Scientist: A tryptophan on one of the target's helices stands out at this site, among leucines and isoleucines. The target is a DUF7344 domain-containing protein from Halobacteria, and the binder is a 64-residue miniprotein.

Target: MREDASRMAEDTWESLLTAISDPYRRQLLVALLDHNPQDDADLDPLDVVAETERESTVLESELVHNHLPKLDAMEIIRWDRDSGEISTGPEWDEVAPILELIHDHREDLPDGWL

Starting binder: PPPFPEMFKNLPPEEREKRMRQYMVIREELIEKFGFKYDYDPNDPEFREEIERRARELLYVLFN

Modelled complex:
């Protein structure tokens, strides 16, 4: 049995790198870091990425057909197809510390990363 | 992922120095955080190599 408290699994590490390789997926994951789970509703991905000012029809199609299924399959998020909302998935606690470190250093990253 | 100097080689000298400083700050924080997360043993070279590999892989994604 693998000791989860000591090391992140290599498959989870590779999923994290894949998840953050896309600007929209990065925006979704950072929004989940800041989201208070005690708020009235889970996070609506269209509200998060609409702040990027892309056309909403094209963006919605990319979210529904690419980004959300990918993050959900990696078990980093849970995507509720009925409500359209997202929340943290089973692998979230493993990846969140790395996402927090990245977010804390966002001003040192290249322009446009976030 | 390429080694750290390779990913900056096409930048002007002043931009390369700025990126180098940013990269080194984040690298140090990653190595420290990985050591804490993975119950760091400073005398285990295989563990140190794994932490440095993951830091390089993450930094490649962050800066490319």
């Amino acid at each position: 049995m693998r000791e989860d408290a000591s090391r992140m699994a290599e498959d989870t590490w590779e999923s994290l790198l894949t998840a953050i390789s896309d600007p929209y997926r990065r925006q979704l994951l950072v929004a989940l870091l800041d989201h208070n789970p005690q708020d009235d509703a889970d996070l609506d991905p269209l509200d998060v990425v609409a702040e990027t000012e892309r056309e909403s029809t094209v963006l919605e199609s990319e979210l529904v057909h690419n980004h959300l299924p990918k993050l959900d399959a990696m078990e980093i998020i849970r995507w509720d197809r009925d409500s359209g909302e997202i929340s943290t998935g089973p692998e979230w606690d493993e990846v969140a510390p790395i996402l927090e470190l990245i977010h804390d250093h966002r001003e040192d990253l290249p322009d446009g990363w976030l | 992922p390429p080694p750290f100097p390779e990913m900056f080689k096409n930048l002007p000298p002043e931009e390369r120095e700025k990126r180098m400083r940013q990269y080194m700050v984040i690298r140090e924080e990653l190595i420290e955080k990985f050591g804490f997360k993975y119950d760091y043993d400073p005398n285990d070279p295989e563990f140190r190599e794994e932490i440095e590999r993951r830091a390089r892989e993450l930094l490649y994604v962050l800066f490319n």

Colleague: The structures and outcomes all come from predictions, so real binding may differ. Every swap is in the binder, and each variant is compared with the baseline, the best design so far.

Scientist: Does Tyr38→Trp, in helix 2, weaken predicted binding?

Colleague: Yes, greatly. Tyr38 lies against target Ser6, Arg7 and Met8, hydrogen-bonding to the Met8 backbone. With tryptophan, the binder cannot be placed reliably. The larger ring may not fit beside that loop.

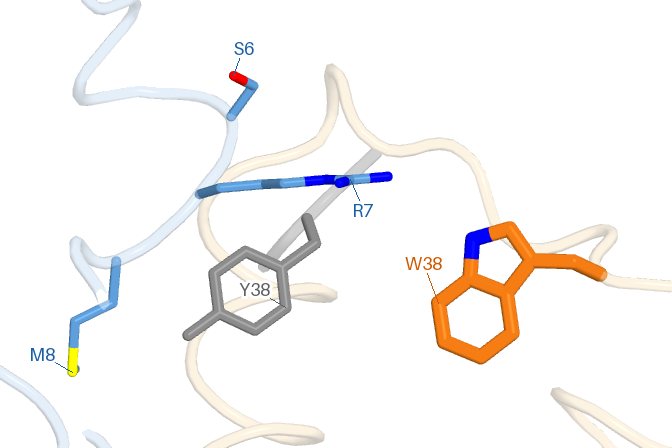
Tyr38→Trp laid onto the earlier pose, with the old side chain gray, the new one orange, and target Ser6, Arg7 and Met8 blue. These views use one predicted model apiece and draw its polar contacts as dashes; only those that persist from model to model count as bonds in the text.

Scientist: Should Leu58→Tyr with Phe63→Ile, both in helix 3, enhance or reduce affinity?

Colleague: The expectation is a sharp reduction. Leu58 nestles among target Trp13, Leu17 and Ile102, while Phe63 rests on Pro110. The variant's pose is uncertain. Tyrosine might crowd that greasy patch, but either swap could be responsible.

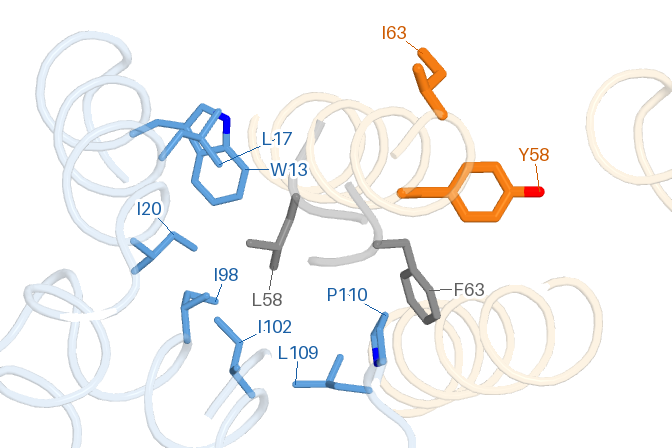
Leu58→Tyr and Phe63→Ile laid onto the earlier pose, near target Trp13, Leu17, Ile102 and Pro110.

Scientist: Is the effect of Arg53→His, in helix 3, positive, negative or null?

Colleague: Roughly null in the prediction. Arginine's salt bridge to target Glu10 disappears, and histidine finds no lasting partner. The bridge seems dispensable, perhaps because binder Arg54 also pairs with Glu10. The baseline stays.

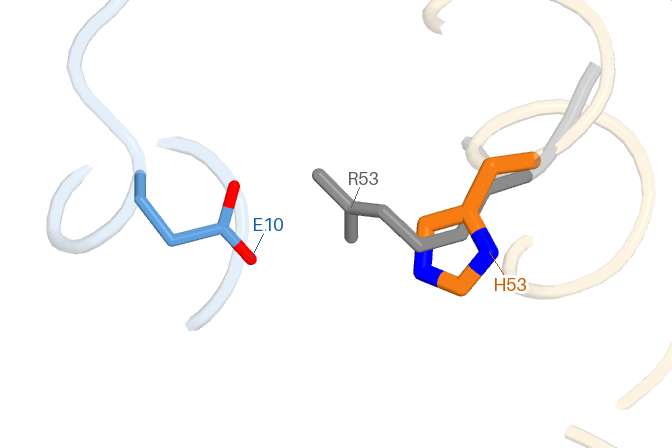
Arg53→His beside target Glu10.

Scientist: Is Lys33→Met, in helix 2, expected to increase affinity?

Colleague: Yes, an increase is expected. Lysine touches target Leu101, whereas methionine also reaches Ile98. A flexible, uncharged chain probably suits this hydrophobic surface better. This becomes the baseline.

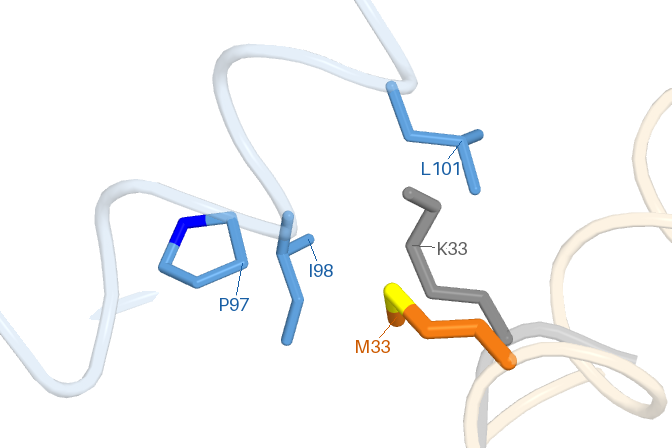
Lys33→Met with target Pro97, Ile98 and Leu101.

Scientist: What is the expected outcome of Gln22→Phe in helix 2 with Leu62→Ile in helix 3?

Colleague: Probably improved binding. Phe22 gives up glutamine's hydrogen bond to the backbone of target Asp108, but spreads across His105, Asp108 and Leu109. Ile62 trades target Ile102 for Pro110, keeps Leu109 and Trp113, and restores a backbone hydrogen bond to Trp113. Broader nonpolar contact may explain the gain, though neither swap can be credited alone. Both enter the baseline.

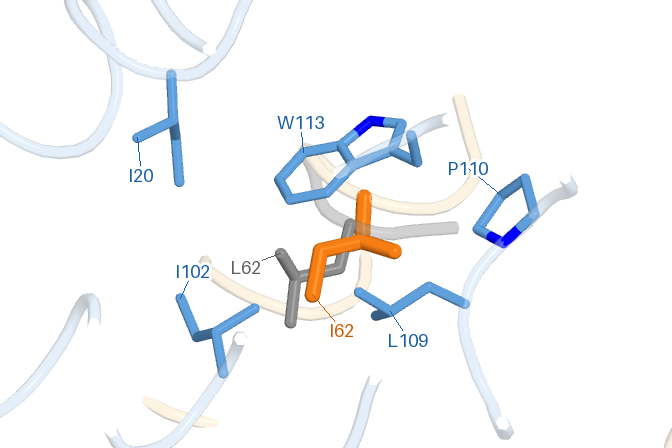
Leu62→Ile among target Ile102, Leu109, Pro110 and Trp113.

Scientist: Does Arg54→Tyr, in helix 3, leave affinity intact?

Colleague: Yes, predicted affinity is about the same. Arginine forms a salt bridge with target Glu10, hydrogen-bonds to the Met8 backbone and leans on Trp13. Tyrosine keeps Trp13 and bonds to the Glu10 backbone instead, which may compensate. It is not carried forward.

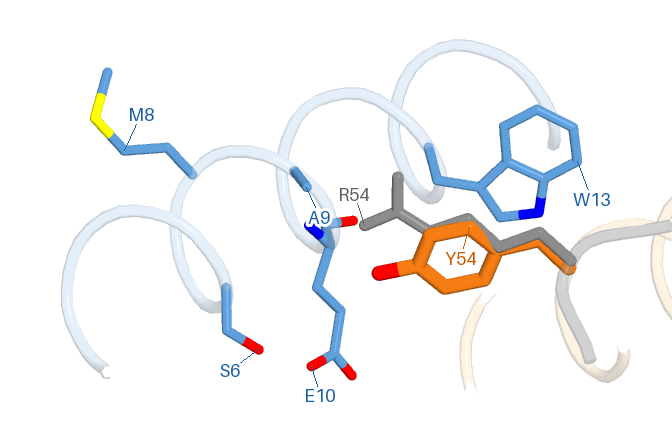
Arg54→Tyr near target Met8, Glu10 and Trp13.

Scientist: Does Tyr38→Phe, together with Glu57→Ile in helix 3, weaken binding?

Colleague: It does in the prediction. Without its hydroxyl, residue 38 loses hydrogen bonds to target Glu94 and the Met8 backbone, and touches only Ala9. Ile57 removes a negative charge near target Glu10 and Glu14, but sacrifices a hydrogen bond to Trp13. The binder also shifts, so the cause is hard to separate.

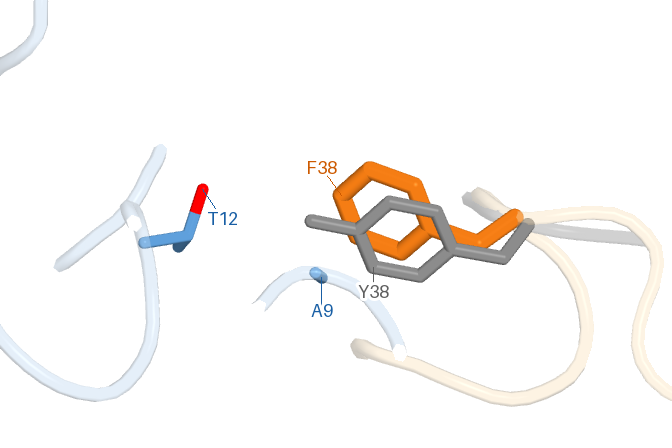
Tyr38→Phe near target Ala9 and Thr12, with the old binder laid onto the new pose.

Scientist: Is Glu29→Pro, in helix 2, likely to enhance or reduce affinity?

Colleague: It is expected to reduce it. Glutamate lies along target Leu101 and His105 and hydrogen-bonds to the histidine. Proline retains only Leu101 and, lacking a backbone NH, may also strain the helix.

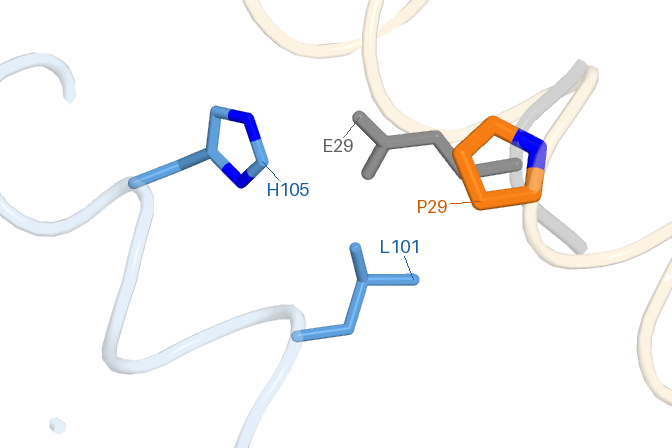
Glu29→Pro beside target Leu101 and His105.

Scientist: Is the effect of Phe34→Leu in helix 2, with Arg53→Lys, positive, negative or null?

Colleague: Negative, as modelled. Phe34 touches target Met8 and Ile98, but leucine holds neither, and the pose moves. Lys53 preserves the Glu10 salt bridge, so the missing ring is the likelier cause, though it is not isolated.

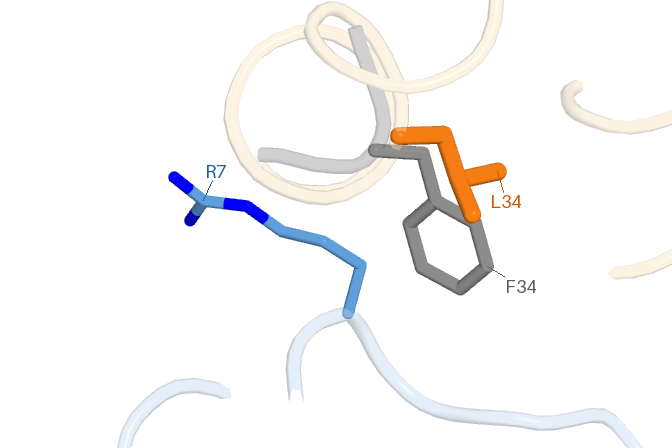
Phe34→Leu near target Arg7, with the old binder laid onto the new pose.

Scientist: Is Leu30→Ser, in helix 2, expected to increase affinity?

Colleague: No, a decrease is expected. Leucine only grazes target Ile98 and Leu101, and serine makes no consistent contact. Binder Ile26, Met33 and Glu57 lose contacts too, suggesting that leucine supports the surrounding packing.

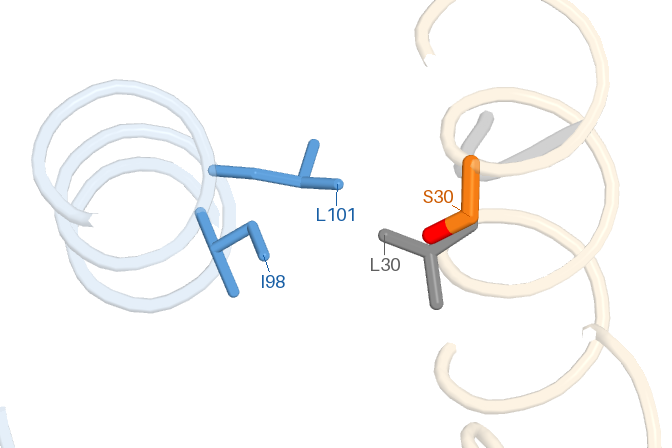
Leu30→Ser facing target Ile98 and Leu101.

Scientist: What outcome is expected for Glu29→Leu?

Colleague: Probably diminished binding. Leucine gains target Ile98 and keeps Leu101, but loses His105 and its hydrogen bond. Proline loses these too, so that polar partnership may matter more here than added hydrophobic contact.

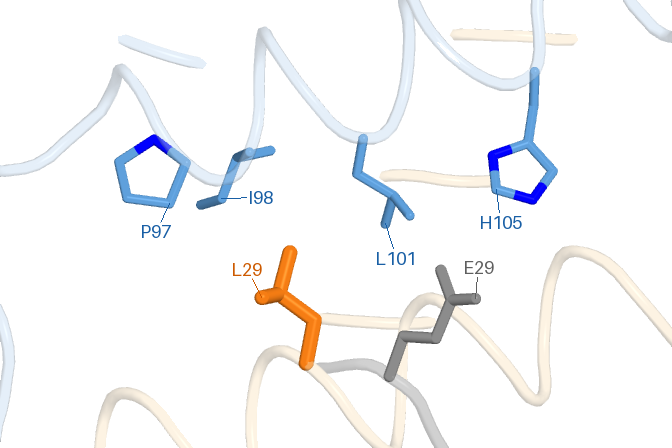
Glu29→Leu with target Ile98, Leu101 and His105.

Scientist: Does Leu30→Glu leave affinity intact?

Colleague: No, predicted affinity drops. Glutamate brushes target Ile98 and Leu101 much as leucine does, and Trp13 as well, but brings charge to a nonpolar patch. Taken with serine, this suggests the position needs a hydrophobic side chain.

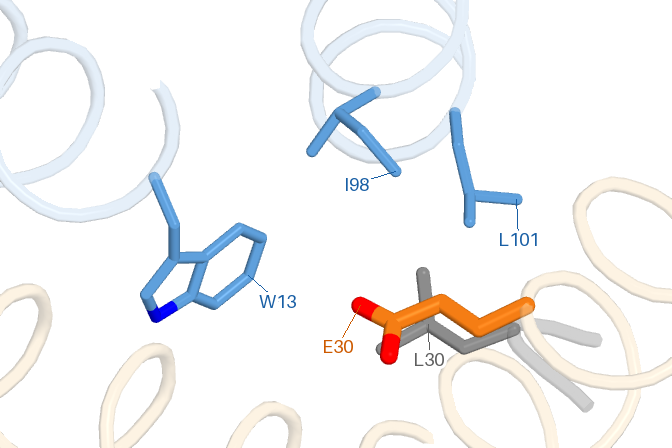
Leu30→Glu near target Trp13, Ile98 and Leu101.

Scientist: Does Ile26→Thr in helix 2, with Tyr40→Arg in the following loop, weaken binding?

Colleague: No, modelled binding looks about the same. Thr26 keeps target Leu101 but loses His105. Arg40, like tyrosine, touches and hydrogen-bonds to target Ser6, although it puts a positive charge near Arg7. The retained contacts may suffice. Neither swap is kept.

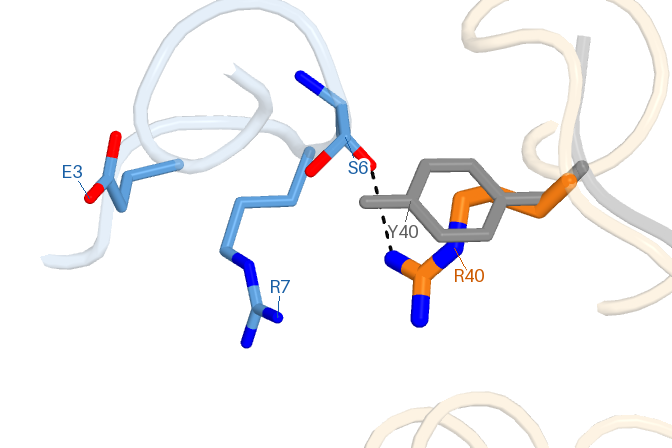
Tyr40→Arg near target Glu3, Ser6 and Arg7.

Scientist: Would Phe34→Tyr enhance or reduce affinity?

Colleague: It is expected to enhance it. The ring still touches target Met8 and Ile98, so its own contacts don't explain the gain. Binder Tyr40, however, gains hydrogen bonds to the backbone of target Asp4 and Ala5, hinting at a better-seated target loop. This is the new baseline.

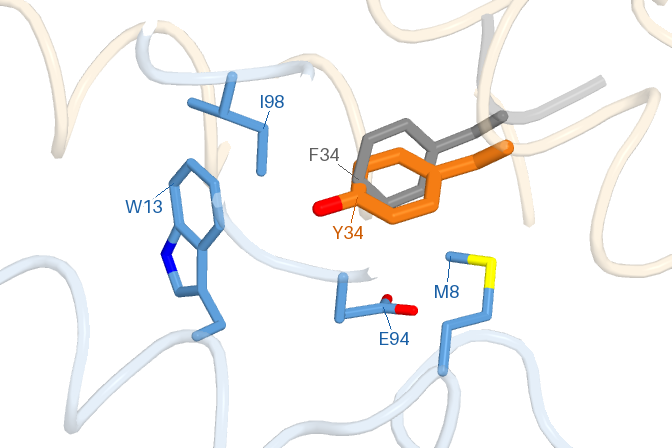
Phe34→Tyr among target Met8, Trp13, Glu94 and Ile98.

Scientist: On this baseline, is the effect of Arg54→Tyr positive, negative or null?

Colleague: The predicted effect is negative. Tyrosine again keeps target Trp13 and bonds to the Glu10 backbone, giving up the salt bridge and the hold on Met8. This time binder Tyr34 and Tyr38 both lose Met8 too. Arginine may help organize that cluster, which would explain why a previously tolerated swap now costs something.

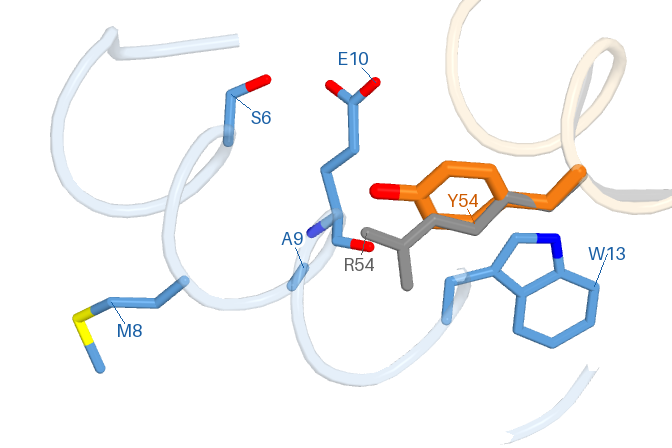
Arg54→Tyr beside target Met8, Glu10 and Trp13.

Scientist: Is Ile26→Thr, with Phe47→Met in helix 3, expected to increase affinity?

Colleague: No, a large decrease is expected. Residue 26 keeps target Leu101, but Met47 loses phenylalanine's contact with Met8. The pose shifts, and binder Tyr34 leaves Met8 as well. Thr26 is tolerated in the earlier pairing, so suspicion falls on Met47, without proof.

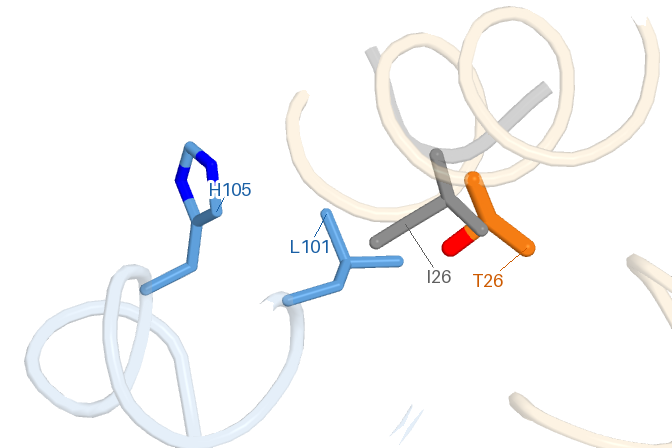
Ile26→Thr beside target Leu101 and His105.

Scientist: What is the expected outcome of Glu29→Leu with Tyr38→Phe?

Colleague: Probably diminished binding. Leu29 adds target Ile98 to Leu101. Phe38 keeps Met8 and gains Arg7, but cannot hydrogen-bond to Glu94. Either swap could contribute. Glu29 has no His105 bond in this baseline, so losing that bond cannot be the reason here.

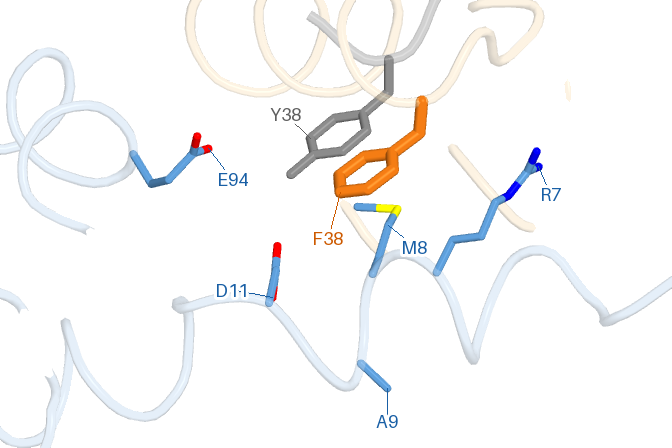
Tyr38→Phe near target Arg7, Met8 and Glu94.

Scientist: Which design is best overall?

Colleague: The one carrying Gln22→Phe, Lys33→Met, Phe34→Tyr and Leu62→Ile. It is predicted to bind far better than the starting design, with a confidently modelled interface.

Final binder: PPPFPEMFKNLPPEEREKRMRFYMVIREELIEMYGFKYDYDPNDPEFREEIERRARELLYVIFN

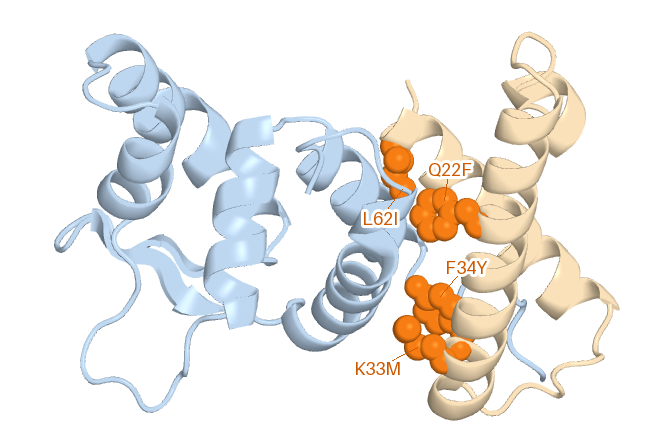
The final complex, with the target pale blue, the binder pale orange and the changed side chains as orange spheres.

Scientist: So what does this target want from a binder?

Colleague: The predictions favor hydrophobic coverage along two helices. In binder helix 2, Phe22 covers target His105 and Leu109, Met33 meets Pro97 and Ile98, and Leu30 seems to support the packing. In helix 3, the aliphatic Leu58, Val61 and Ile62 span the surface from target Trp13 to Trp113.

Around target Met8, they favor aromatic rings at binder positions 34, 38 and 47, with tyrosine at the first two. Polar residues worth keeping are Arg54 for target Glu10 and the Met8 backbone, Tyr38 for Glu94, and Glu29. Position 53 looks more forgiving.

They disfavor tryptophan at 38, serine or glutamate at 30, and proline or leucine at 29. Evidence from paired swaps also cautions against tyrosine at 58 and removing the rings at 34 or 47.